The target is a YbaB/EbfC family nucleoid-associated protein from 16SrIV.

Target sequence, possibly a single domain: MDEEMIKKINKIRDNIDKAQKEIENKEFTCRKDNVFIVMRGTRKVVKIIIDAKEKEFINSLELIQKNLLLAMNDILEQIENTSKELFLNASEN

Starting minibinder, the first parent sequence: MSLIERAERAIDKLEELANETKDPRGKRILLILREILKQFIYADLAQPYERRKEHHHHHHHHHHDHHHDDEEAEFLLDFVDRFIARFRRFLR

A model of the two together, with the target as the first chain:
């Protein structure tokens, strides 16, 4: 194998590895009404905040559950989309 | 499965994915990997007799001709296999 080709493969691998570490160290957030979630690119949940001060919120557990679900899925989608772009950009260079 | 057969299968997969891929960044890297594998097969796997005999002079620190050539082939094929698997997730 040509030495230049081996260097190219190693560069692509290193760029992809760097991109993976970048996404894993990145924090993603989402707010749905009074629900706020922070998650890392590893998909580890770092923080959940639920504002219990509003009267309607206190009386509607179902709404809280819905907003939690929406926020979790939104963040997981953010992570997936960011990972895709970082992977394609790292492969390009 | 032999390394040559494994490499030929990887080339077929890369061609299939490149034809299915609309993103030009993705298509370009798939075709680059395909060309790298083709050149590797011709240079290193399809001409093994001379390389096995004289391989030691190029990598004294590794000293085993068979291990060194196989290790390079396995490294490249492992990388390509992982790349294909990650790329296929984006096609869902």
């Amino acid at each position: 194998m040509d030495e230049e080709m081996i260097k190219k493969i190693n560069k692509i691998r290193d760029n992809i590895d760097k991109a993976q570490k970048e996404i894993e160290n990145k924090e993603f957030t989402c707010r749905k009404d009074n629900v706020f979630i922070v998650m890392r690119g590893t998909r580890k949940v770092v923080k959940i905040i639920i504002d219990a001060k509003e009267k309607e919120f206190i009386n509607s557990l179902e709404l809280i559950q819905k907003n939690l679900l929406l926020a979790m899925n939104d963040i997981l989608e953010q992570i997936e989309n960011t990972s895709k772009e970082l992977f394609l950009n790292a492969s390009e260079n | 499965m032999s390394l040559i057969e494994r490499a030929e299968r990887a080339i077929d997969k890369l061609e299939e994915l490149a034809n299915e891929t609309k993103d030009p960044r993705g298509k370009r890297i798939l075709l680059i990997l395909r060309e790298i594998l083709k050149q590797f097969i011709y240079a290193d796997l399809a001409q093994p007799y001379e390389r096995r005999k004289e391989h030691h002079h190029h990598h004294h620190h590794h000293h085993h001709d068979h291990h060194h050539d196989d290790e390079e082939a396995e490294f490249l094929l492992d990388f390509v296999d992982r790349f294909i698997a990650r790329f296929r997730r984006f096609l869902r």

All structures here are computed, and every verdict on binding comes from a prediction about the interface rather than a measurement.

What does p.Arg25Leu, in the binder's second helix, do?

Result: It is predicted to be very harmful. Arg25 forms a salt bridge with target Glu85, hydrogen-bonds to Asn89 and rests against Leu88 and Glu92. The variant has no reliable pose, plausibly because leucine offers neither charge nor hydrogen bonding.

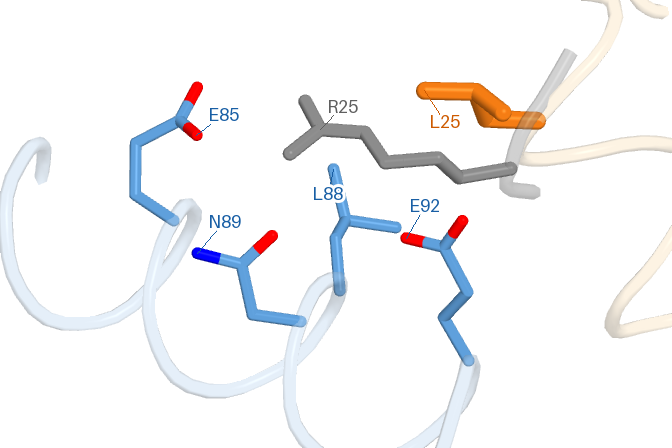
p.Arg25Leu overlaid on the parent's pose near target Glu85, Leu88, Asn89 and Glu92, with the old side chain gray, the new orange and target residues blue. Each close-up shows one of several predicted models, with close polar atoms joined by dashes; the discussion ignores those that don't recur across predictions.

How does p.Phe79Tyr, in the binder's third helix, fare?

Result: The prediction is that it does great harm. Phe79 lies against target Ile9, Ile12, Arg13 and Ile16, whereas the variant cannot be placed confidently. This largely nonpolar patch may leave tyrosine's hydroxyl without room or a partner.

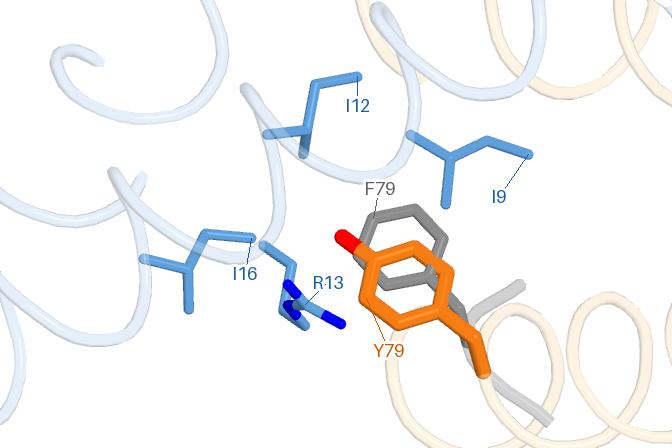
p.Phe79Tyr with target Ile9, Ile12, Arg13 and Ile16.

What follows from p.Gly26Ile, in the second helix?

Result: This mutation is predicted to be harmful. Gly26 only grazes target Leu88, and with isoleucine the binding arrangement becomes uncertain. A branched side chain may crowd a spot where the chains approach closely.

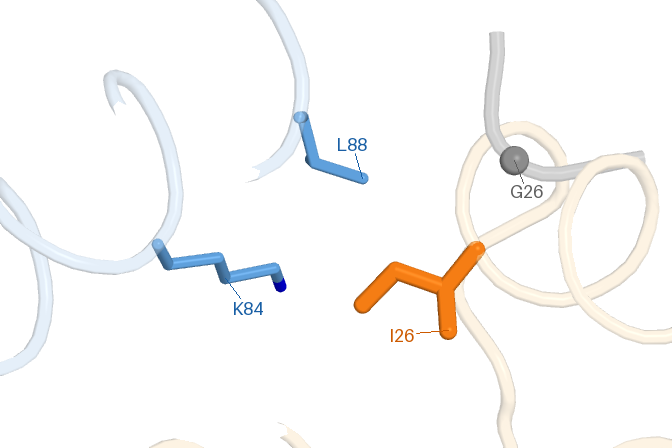
p.Gly26Ile with target Lys84 and Leu88.

How does p.Arg25Ser compare with the parent sequence?

Result: Serine is predicted to be highly harmful, and no dependable pose emerges. Although polar, it is uncharged and probably too short to replace arginine's links to target Glu85 and Asn89.

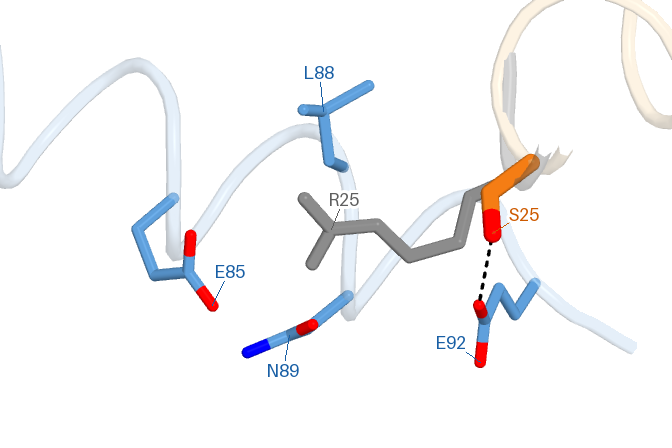
p.Arg25Ser with target Glu85, Leu88, Asn89 and Glu92.

What is the effect of p.Phe87Leu, in the third helix?

Result: A strongly harmful effect is predicted. The binder's Phe87 packs against the target's own Phe87, while the variant finds no convincing placement. Leucine keeps the nonpolar character, so the ring's size or flat face may be what matters.

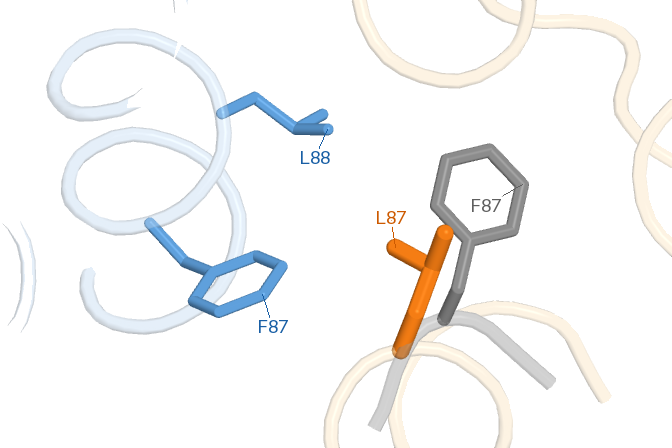
p.Phe87Leu with target Phe87 and Leu88.

What happens with p.Arg25His?

Result: Histidine is predicted to be very harmful, leaving the pose unresolved. It can form hydrogen bonds, but being shorter and mostly neutral, it probably cannot reproduce the salt bridge to target Glu85.

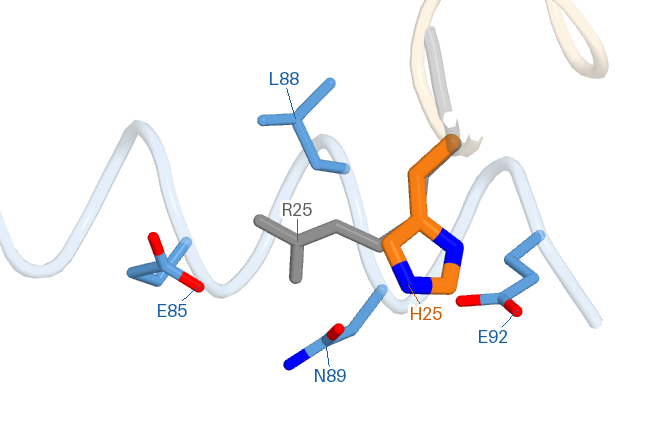
p.Arg25His on the parent's pose, near target Glu85, Leu88, Asn89 and Glu92.

And with p.Arg25Ala?

Result: Severe harm is predicted, again without a trustworthy pose. Alanine suits helices but has only a methyl group to offer target Glu85 and Asn89. Together, the substitutions here suggest a need for both reach and positive charge.

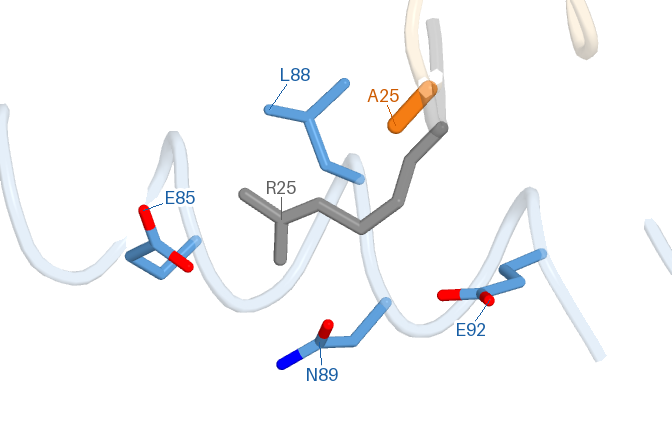
p.Arg25Ala on the parent's pose, near target Glu85, Leu88, Asn89 and Glu92.

What does p.Arg28Val, a turn further along the second helix, do?

Result: It is predicted to be very harmful. Arg28 pairs with target Glu92 in a salt bridge, and the variant has no settled placement. Losing the charge could explain this, as could valine's poor fit to helices.

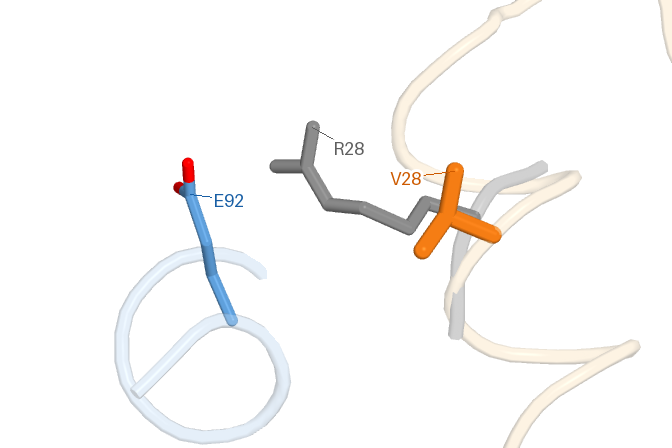
p.Arg28Val on the parent's pose, near target Glu92.

How does p.Phe87Arg fare?

Result: Arginine is predicted to be deeply harmful here, and the complex cannot be modelled confidently. Like leucine, it removes the ring that meets target Phe87, and it also puts charge into a nonpolar contact.

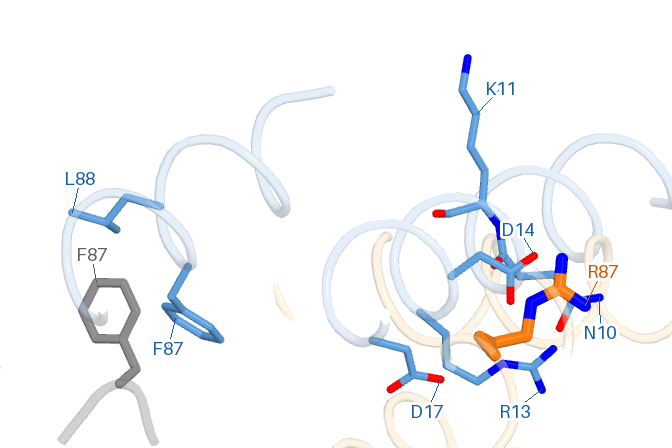
p.Phe87Arg on the parent's pose, with target residues including Arg13, Asp14, Asp17, Phe87 and Leu88.

What comes of p.Phe90Leu, at the end of the third helix?

Result: The mutation is predicted to be helpful, and this variant becomes the parent sequence. Phe90 touches target Lys84 and Phe87; Leu90 keeps only Phe87. However, binder Leu91 now reaches target Phe87 and Leu88, and binder Glu72 meets target Met1. The smaller side chain may let its neighbour settle onto the target.

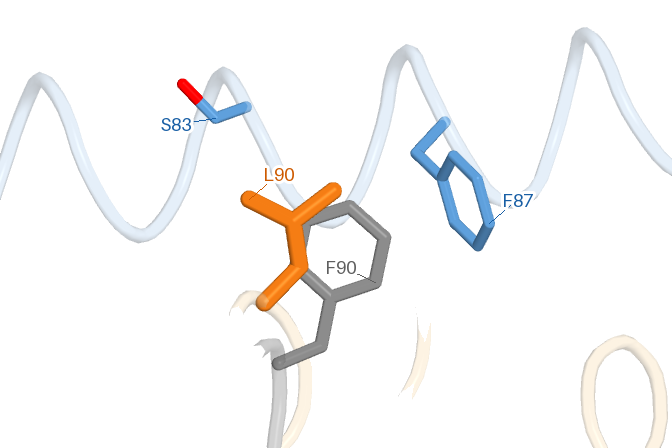
p.Phe90Leu, with the old binder overlaid on the new pose, near target Ser83 and Phe87.

What does p.Phe83Tyr, in the third helix, do to this parent?

Result: Tyrosine is predicted to be helpful and is carried forward alongside Leu90. It preserves phenylalanine's packing against target Ile16, Phe87 and Ser91 and adds a hydrogen bond to Ser91. Elsewhere, binder Ile29 gains contact with target Glu92, and binder Arg86 recovers the starting design's hydrogen bond to target Gln20. Having a polar partner probably distinguishes this hydroxyl from the one tried at position 79.

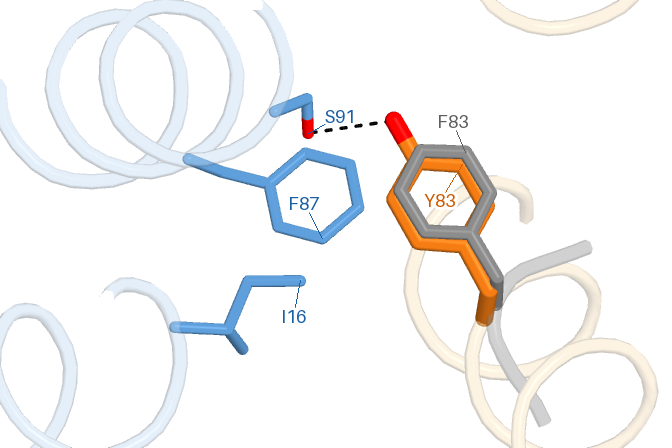
p.Phe83Tyr with target Ile16, Phe87 and Ser91.

What about p.Ile4Val, in the binder's first helix?

Result: The change is predicted to be harmless but neutral, so the parent sequence stays. Neither side chain touches the target consistently. Binder Arg82 is no longer close to the like-charged target Arg13, with no evident benefit.

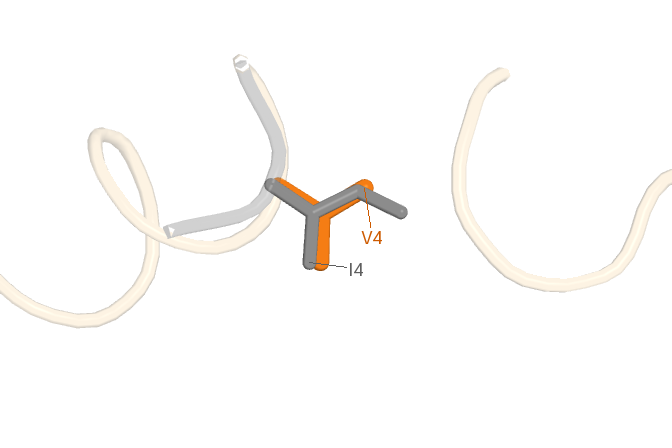
p.Ile4Val, with no target residue near enough to draw.

How does p.Phe87Leu behave now that Tyr83 and Leu90 are present?

Result: It is still predicted to be very harmful, and the pose is again uncertain. The nearby mutations apparently cannot compensate for losing the ring against target Phe87.

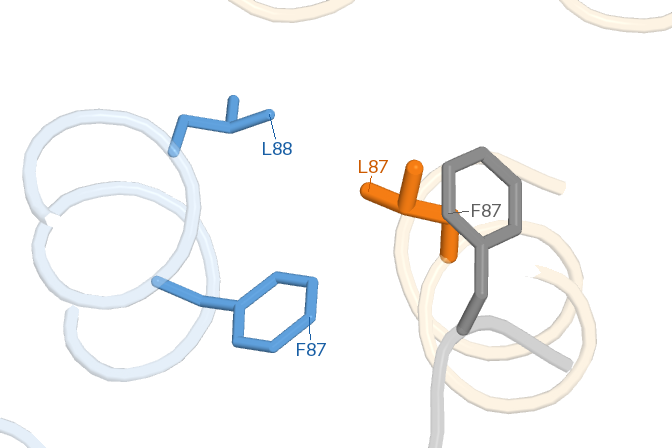
p.Phe87Leu with target Phe87 and Leu88.

What is the effect of p.Leu33Arg, in the second helix?

Result: The variant is predicted to be strongly harmful. Leu33 just brushes target Ile9, while Arg33 hydrogen-bonds to the backbone of target Ser91, and binder Leu76 loses its contact with Ile9. The new bond may not repay the cost of placing a charge beside nonpolar surface.

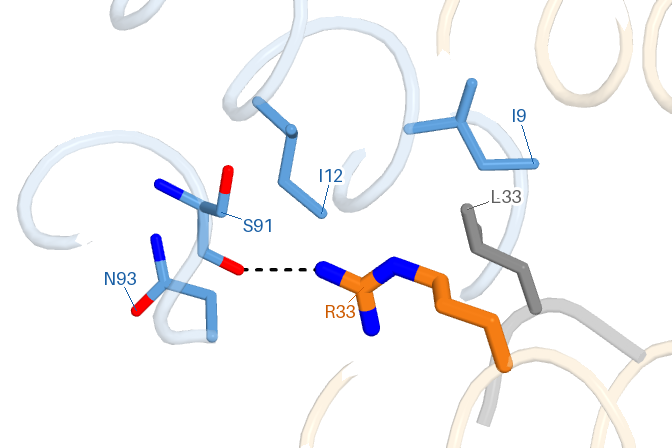
p.Leu33Arg with target Ile9, Ile12, Ser91 and Asn93.

How does p.Leu90Lys compare with the parent sequence?

Result: Lysine is predicted to do great harm. It keeps leucine's contact with target Phe87 and adds hydrogen bonds to Gln20 and Ser83. Binder Arg86 loses its own bond to Gln20, while binder Arg82 ceases to sit near target Arg13. Competition for Gln20 or partial burial of the charge may contribute, but the contacts do not fully explain so large a drop.

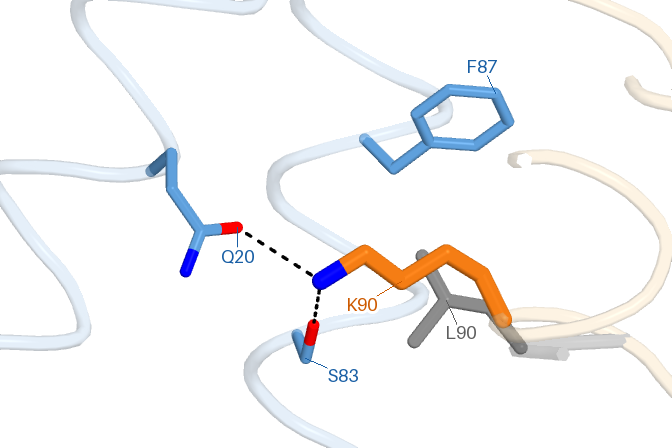
p.Leu90Lys with target Gln20, Ser83 and Phe87.

What does p.Leu91Phe, in the loop after the third helix, do?

Result: A helpful effect is predicted, and the mutation is kept. Both side chains lie against target Lys84, Phe87 and Leu88, but the broader ring may cover them better. Binder Phe75 gains target Ile6 and loses Arg13, binder Leu90 gains target Ser83, and binder Leu76 loses target Ile9. Binder Arg82 also leaves the vicinity of target Arg13, though that brought no gain with p.Ile4Val.

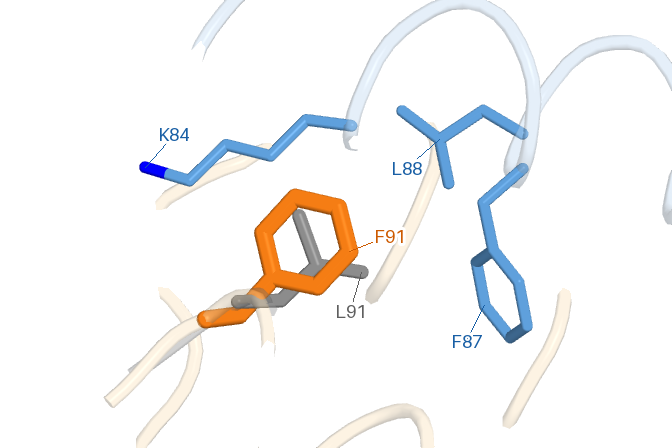
p.Leu91Phe with target Lys84, Phe87 and Leu88.

The best design combines p.Phe90Leu, p.Phe83Tyr and p.Leu91Phe. It is predicted to be far better than the start, with a confidently modelled interface.

Final sequence: MSLIERAERAIDKLEELANETKDPRGKRILLILREILKQFIYADLAQPYERRKEHHHHHHHHHHDHHHDDEEAEFLLDFVDRYIARFRRLFR

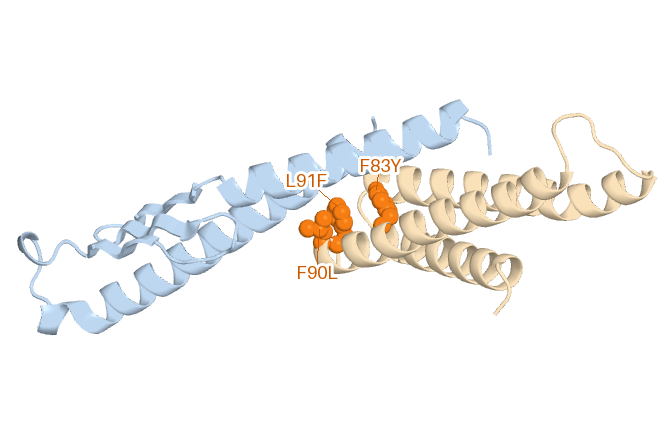
The final complex, with the target pale blue, the binder pale orange and side chains that differ from the start as orange spheres.

The predictions favor a binder that covers the target's nonpolar surfaces, largely with aromatic rings. Binder Phe79 lies on target Ile9, Ile12 and Arg13, with binder Glu72, Phe75 and Leu76 extending coverage toward target Met1. Around target Phe87, the preferred binder residues are phenylalanine at 87 and 91, the smaller leucine at 90, and tyrosine at 83, whose hydroxyl reaches target Ser91.

The target's acidic Glu85 and Glu92 favor a long, positive side chain at binder position 25, where arginine pairs with both in the final model. Arg28 is also preferred over valine, although its salt bridge is not seen in that model.

The predictions argue against shortening or neutralizing these arginines, replacing the binder's Phe87 ring, or adding bulk at binder position 26, a hydroxyl at 79 or positive charge at 33 or 90. A new hydrogen bond appears most useful when, as with Tyr83, it adds to existing packing without displacing other contacts.